Side-chain substitutions in a minibinder against a CerR family domain

The target was a CerR family C-terminal domain-containing protein from Alphaproteobacteria. Its site was an almost entirely helical surface, and the binder was a 65-residue helical miniprotein. All structures and changes in binding described here were computed, not measured.

Target sequence: MTDRSAVEAETPQDGGPRSERTRDRILWAAEDVIAELGYSATSLRKIAERAEVPVALVSYHFGTKLELYRAIFRLRVPTIVGQRQTGLEIARLESDLDRRLELVVRALIVPMLSLRNSGHFGAILSREVIEPNNIERGIFAEMFDPVAEMVVAALRECLPTWGDAEIHYAYNTLLGAMMYFMADTGRIVRLSKGAADPDRAEEAAQHLVDILVAGLRHRRRR

Starting binder: MKKKKSIDDVQKEVQDLLFSFSSPETKIKKLKKILKELEESDDKSEESKKLIKAIKKAIKFLSKI

Folding the sequences together gives this model.
Amino acid sequence: MTDRSAVEAETPQDGGPRSERTRDRILWAAEDVIAELGYSATSLRKIAERAEVPVALVSYHFGTKLELYRAIFRLRVPTIVGQRQTGLEIARLESDLDRRLELVVRALIVPMLSLRNSGHFGAILSREVIEPNNIERGIFAEMFDPVAEMVVAALRECLPTWGDAEIHYAYNTLLGAMMYFMADTGRIVRLSKGAADPDRAEEAAQHLVDILVAGLRHRRRR
Amino acid sequence: MKKKKSIDDVQKEVQDLLFSFSSPETKIKKLKKILKELEESDDKSEESKKLIKAIKKAIKFLSKI
């Protein structure tokens, strides 16, 4: 017998469209509120207000603030990770190490910049990178470190004369440049009087890749 | 008369597709088309085999979304 969609009638274990839509609303509200206020200043009550649901329902679906915060990453990160892994696999087929280096840099940068226009996740991720408590939260270790190790290994293959410190500083330089583009909220457009705009993500990514690859190639000759 | 694509041309096509700003769903759809064409080809070169394997891995990773 079909439930008439009465709010009280559906159970969470059903996993039906109503429960999924409510869970998604809470996630979107959490992303918005955390992007606006930051993790520490956000509470489940503030998220519940934004989602227009009782706070008990937020706790029911996600448990703690930390588990809800992790759920945002579990929603967003698999796309980034999968695209990076895919890009790295294709880059390894390229026998020309100069071309392979460019493809490795693209594999890191393009998936991230392609998310710039699809919500607030870039801001959340950029803040988590510099958050003093990030090690205790374990988000990078769980969700990013495996693909980060693949990128580092690919860079090492392209830069065989570089030591471990040089490879890791190169990786962190690539991340830093990428994260600033993700964190920008309008300064680049204002300063450039519209000549440059990170919301033109494909154009921005190409310029970023060109500069970073040129820098890596130059140092490699040393 | 059909135009003949080299394996290098197909590899570049795959590179361009994967590094585009297309959605994972669009990439999967187009990669499956390229994969089918490669598997139906009589090309048994080492390069073709490596590309087929890489495309299959790419589809698997993208499908985990």

In the starting model, the binder's first helix lay along target residues from Thr86 to Ala107, and the following loop reached toward Val110 and Ala205. Its third helix and tail ran past the target's Leu93, Glu89, Gly82 and Thr79. Each round made one substitution in the template, meaning the best design so far, and was compared with it.

In the Phe21Asn variant, the binder's predicted hold on the target was weaker. From the loop after the first helix, Phe21 had rested against the target's Val110, Leu113, Ser114, Ala201, Glu202 and Ala205. Asparagine only grazed Ser114 and Glu202, probably being too small to cover this largely nonpolar patch. The starting design remained the template.

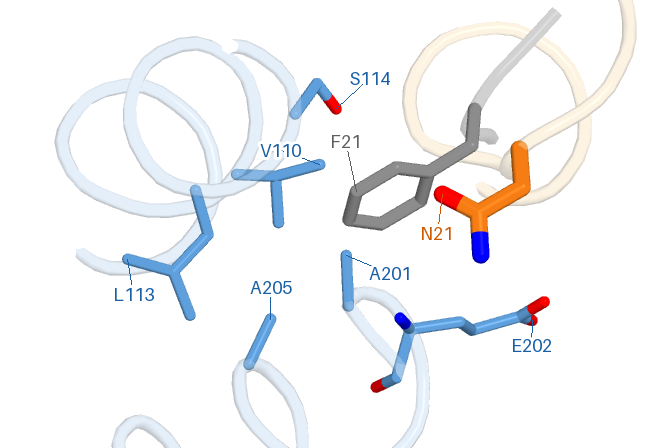
Phe21Asn, with the old side chain in gray, the new one in orange and target Val110, Leu113, Ser114, Ala201, Glu202 and Ala205 in blue. These views use one predicted model apiece and draw its polar contacts as dashes; the text follows the consensus of the predictions, so the two can differ.

With Ala58Lys, the binder's engagement was predicted to be severely impaired. This third-helix alanine had only brushed the target's Thr86. A long, charged side chain may not have fitted there, but the variant gave no reliable bound structure to check that against. It was dropped.

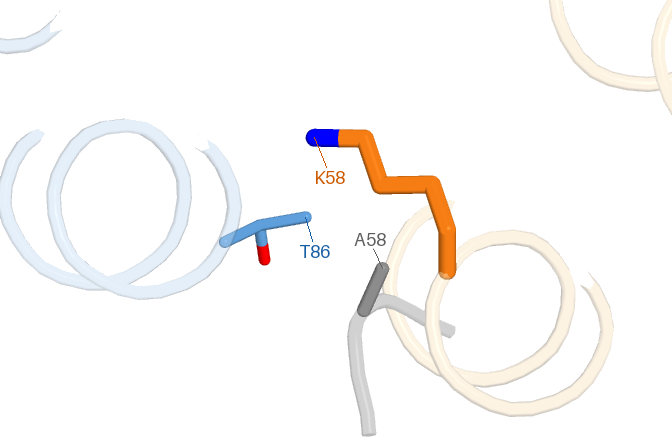
Ala58Lys beside target Thr86.

Lys50Leu left predicted binding about level with the template. In the third helix, lysine and leucine both leaned on the target's Leu93. Lysine's hydrocarbon stem presumably already supplied what leucine offered, and the lysine stayed.

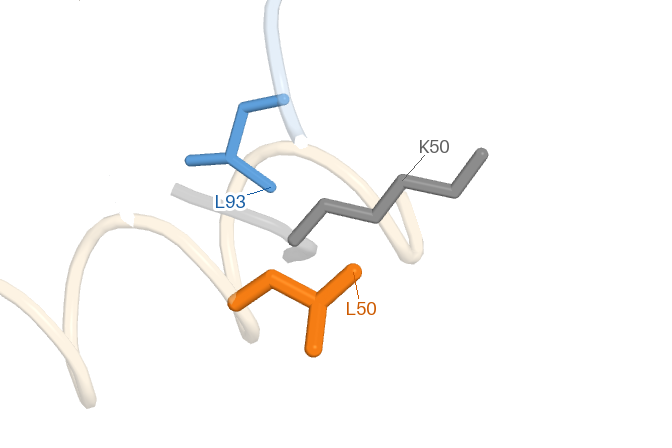
Lys50Leu beside target Leu93.

Phe21Tyr amounted to a downgrade in predicted binding and was discarded. Tyrosine made a hydrogen bond to the target's Arg106 and still lay against Val110, Glu202 and Ala205, but no longer against Leu113, Ser114 or Ala201. Accommodating the hydroxyl apparently cost more in fit than the new bond returned.

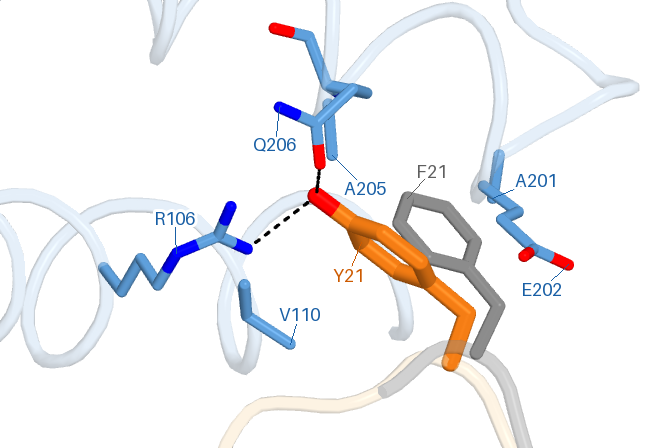
Phe21Tyr, with the old binder laid onto the new pose, among target Arg106, Val110, Ala201, Glu202, Ala205 and Gln206.

In the Leu62Met variant, the modelled hold was essentially unchanged. Leucine, in the third helix, had just reached the target's Gln83, and methionine found no consistent partner. The binder's Gln15 also slipped off target Ile90. Position 62 seemed peripheral, and the template stood.

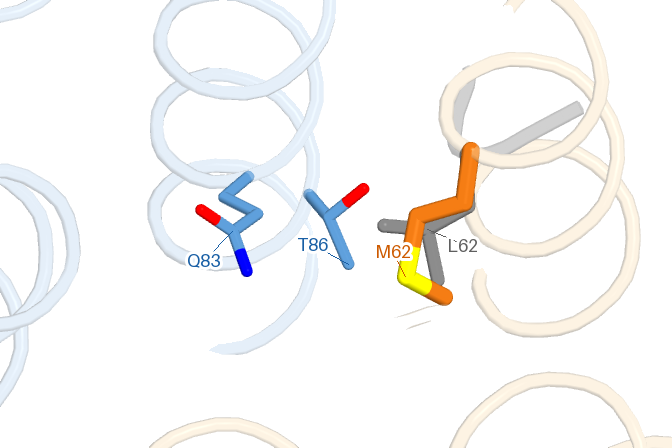
Leu62Met near target Gln83 and Thr86.

With Ile65Leu, engagement was expected to be preserved. The C-terminal isoleucine had sat against the target's Thr79, while leucine touched Pro78 and Thr79 only lightly. A similarly sized hydrophobe evidently served about as well, but the isoleucine was retained.

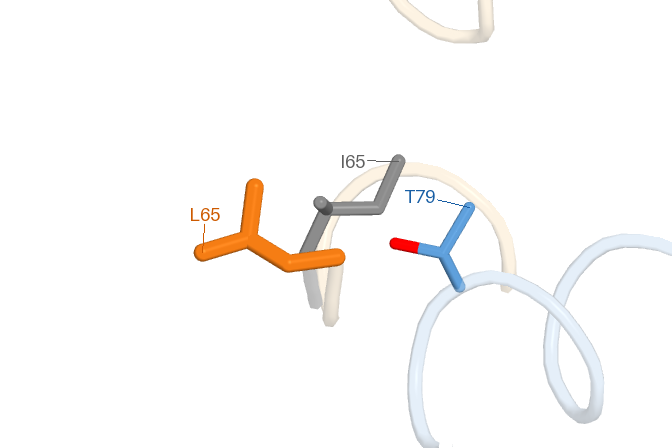
Ile65Leu beside target Thr79.

Lys27Glu kept predicted binding roughly flat and was not adopted. The second-helix lysine had no stable partner, and glutamate merely skimmed the target's Gln83. Elsewhere, the binder's Phe19 traded target Gly87 for Val110, while its Gln15 and Phe61 left Ile90 and Gly82, respectively. Charge at this edge seemed to matter little.

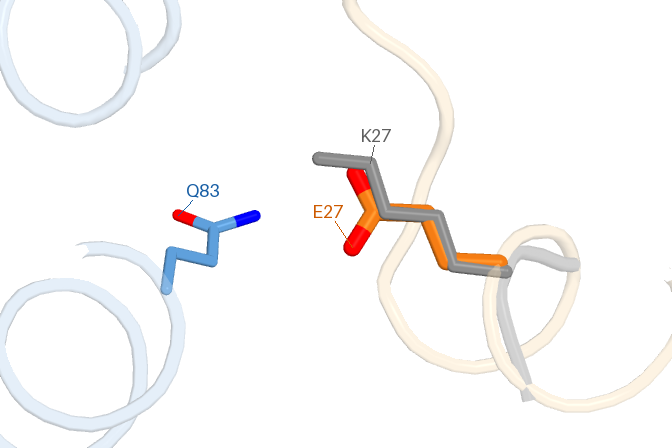
Lys27Glu near target Gln83.

Lys27Tyr was likewise a neutral substitution in the predictions. Unlike lysine, the ring settled against the target's Gln83. The binder's Ile65 picked up target Pro78, and Phe19 again traded Gly87 for Val110. A new contact at the rim did not guarantee a gain, and the template was unchanged.

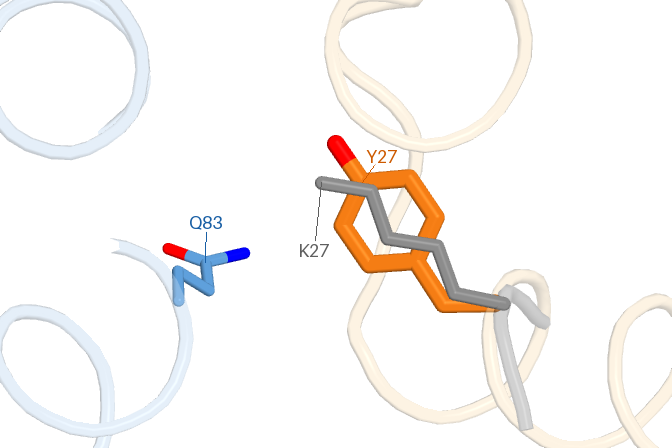
Lys27Tyr beside target Gln83.

In the Lys50Ile variant, the computed hold was about the same. Isoleucine met the target's Leu93 as lysine and leucine had, although the binder's Leu18 lost touch with target Ile90. Position 50 appeared to need only some hydrocarbon surface, and lysine again stayed.

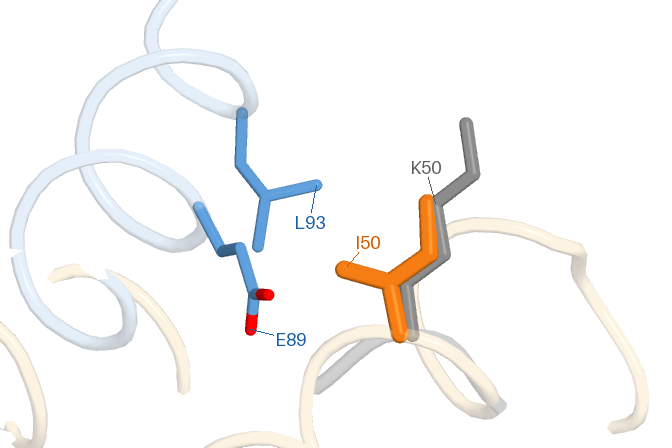
Lys50Ile, with the old binder laid onto the new pose, near target Glu89 and Leu93.

With Leu18Gln, engagement was predicted to be enhanced. Leucine, in the first helix, had lain on the target's Thr86 and Ile90. Glutamine kept both and extended to Gly87, though the binder's Gln15 came away from Ile90. An amide on a flexible stem plausibly suited a surface mixing a threonine hydroxyl, accessible backbone and a hydrophobic side chain. This variant became the template.

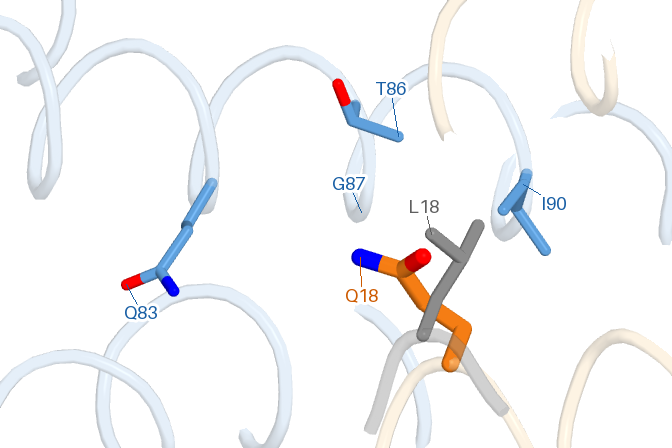
Leu18Gln among target Gln83, Thr86, Gly87 and Ile90.

Val14Ala raised predicted binding over that new template. The first-helix valine had made only glancing contact with the target's Ile90, and alanine made no lasting contact, yet the neighboring Gln15 returned to Ile90. Removing the branched side chain may have let the helix seat better, and alanine also favors helices more than valine does. Val14Ala/Leu18Gln was carried forward.

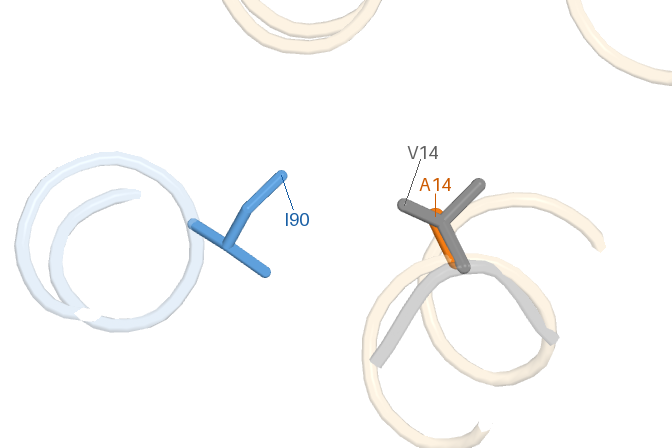
Val14Ala near target Ile90.

Ile65Ala was a large downgrade in predicted binding and was set aside. Alanine scarcely reached the target's Thr79, where isoleucine had rested, and the binder's Phe61 lost its contacts in this template with Thr79 and Gln83. Since leucine had been tolerated, the tail probably needed bulk more than one exact shape.

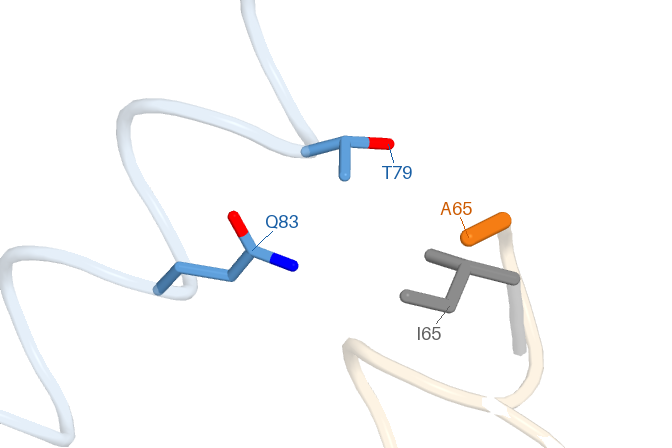
Ile65Ala near target Thr79 and Gln83.

In the Phe21Leu variant, the predicted hold was much weaker, so phenylalanine stayed. Leucine retained the target's Ser114, Ala201 and Glu202 but gave up Val110 and Ala205, and the binder's Gln18 lifted off Thr86 and Gly87. Taken with asparagine and tyrosine, this suggested that the patch favored the particular shape of a plain phenyl ring. The contacts did not explain why leucine cost more than asparagine, though the templates differed.

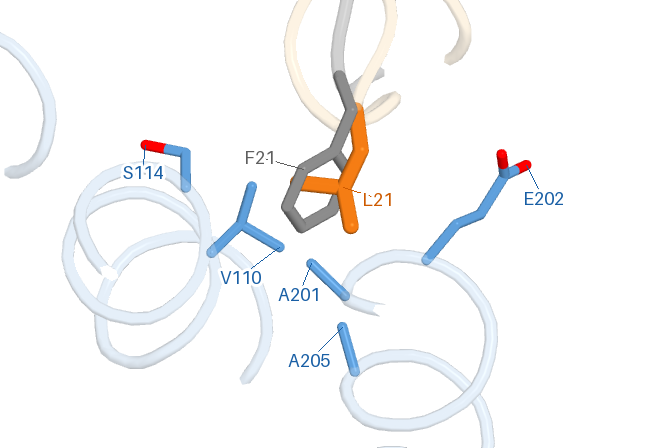
Phe21Leu among target Val110, Ser114, Ala201, Glu202 and Ala205.

With Asp16Gln, engagement was expected to be badly impaired. In this template, the first-helix aspartate formed a salt bridge with the target's Arg99, whereas neutral glutamine held on to nothing. The binder's Gln15 also lost a hydrogen bond to target Glu94, and Phe61 left Thr79 and Gln83, although Ala58 closed on Thr86. The charge pair probably helped anchor the helix, and aspartate was kept.

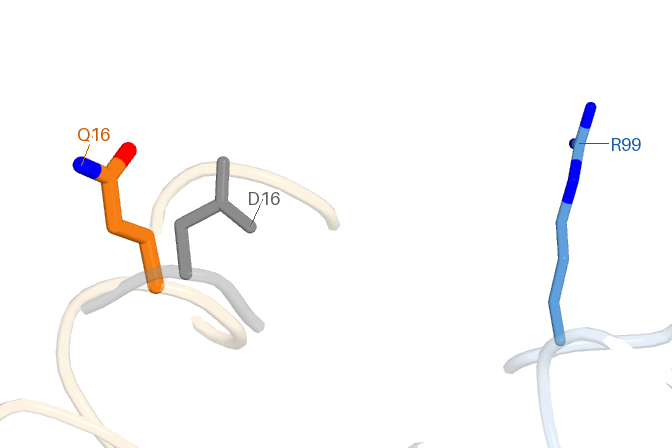
Asp16Gln near target Arg99.

Phe19Asp sent predicted binding sharply down and was rejected. Near the end of the first helix, phenylalanine had covered the target's Gly87, Leu103, Arg106 and Ala107. Aspartate kept only Arg106, now with a salt bridge. The binder's Ala54 gained target Leu93, and Ala58 met Thr86 with a backbone hydrogen bond, but Gln15 and Phe61 suffered the same losses as in the previous round. An ion pair was apparently poor compensation for uncovering a nonpolar surface.

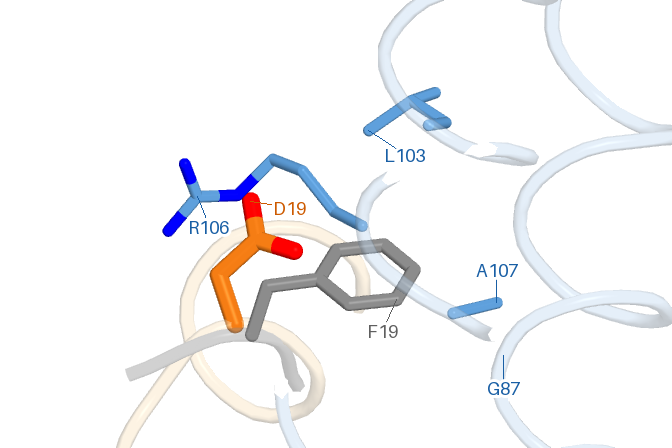
Phe19Asp among target Gly87, Leu103, Arg106 and Ala107.

Phe19Leu was an upgrade in predicted binding and became the template. Leucine covered the same target residues as phenylalanine, Gly87, Leu103, Arg106 and Ala107, and its backbone added a hydrogen bond to Arg106. The binder's Lys12 came to rest on target Arg99, and Gln15 swapped its bond to Glu94 for one to the backbone of Ile90. On the other side of the ledger, the binder's Gln18 stopped packing against Thr86 and Gly87, and Asp8 approached the like-charged target Glu94. A smaller hydrophobe may have let the helix settle while still covering the patch.

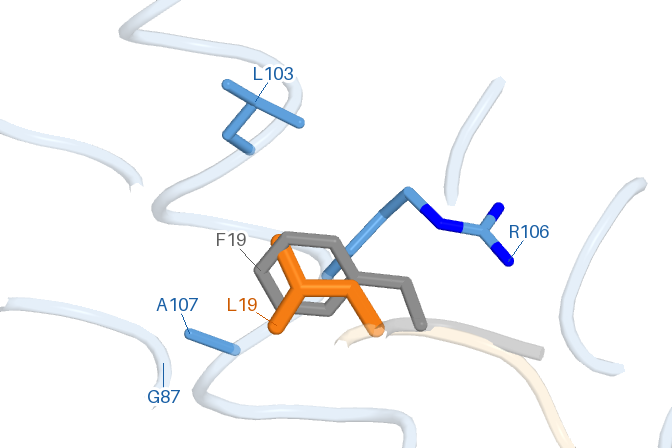
Phe19Leu among target Gly87, Leu103, Arg106 and Ala107.

The best design overall was Val14Ala/Leu18Gln/Phe19Leu, with a confidently modelled interface and predicted binding far better than at the start.

Final binder: MKKKKSIDDVQKEAQDLQLSFSSPETKIKKLKKILKELEESDDKSEESKKLIKAIKKAIKFLSKI

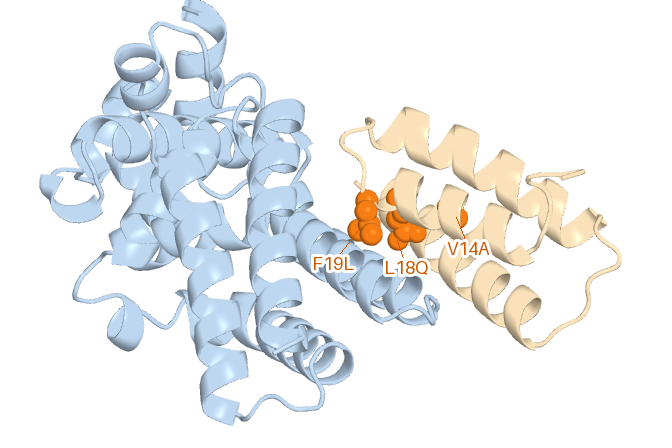
The whole final complex, with the target in pale blue, the binder in pale orange and side chains that differ from the start as orange spheres.

Taken together, the predictions favored an interface carried by the binder's first helix and adjoining loop, with each hydrophobe matched to its patch. Position 21 did best as phenylalanine, spanning the target's Val110 and Ala205, while position 19 did best as leucine, over Leu103 and Ala107. Around these, the models preferred a small residue at 14, aspartate at 16 opposite target Arg99, and glutamine at 18, which in the final structure hydrogen-bonded to Thr86 and its backbone. The binder's Gln11 and Gln15 bonded to the target backbone at Leu93 and Ile90, respectively, though neither was varied.

At the binder's other end, the predictions favored a bulky aliphatic residue at 65, by target Thr79. The untested Phe61 packed alongside it, and Lys57, also untested, paired with target Glu89. Binder positions 27, 50 and 62 tolerated the alternatives tried without a predicted gain. The changes to avoid were lysine at 58, shrinking 65 to alanine, removing the charge at 16, replacing the phenyl ring at 21, and giving up nonpolar coverage at 19 or 21 for a side-chain bond to the target's Arg106.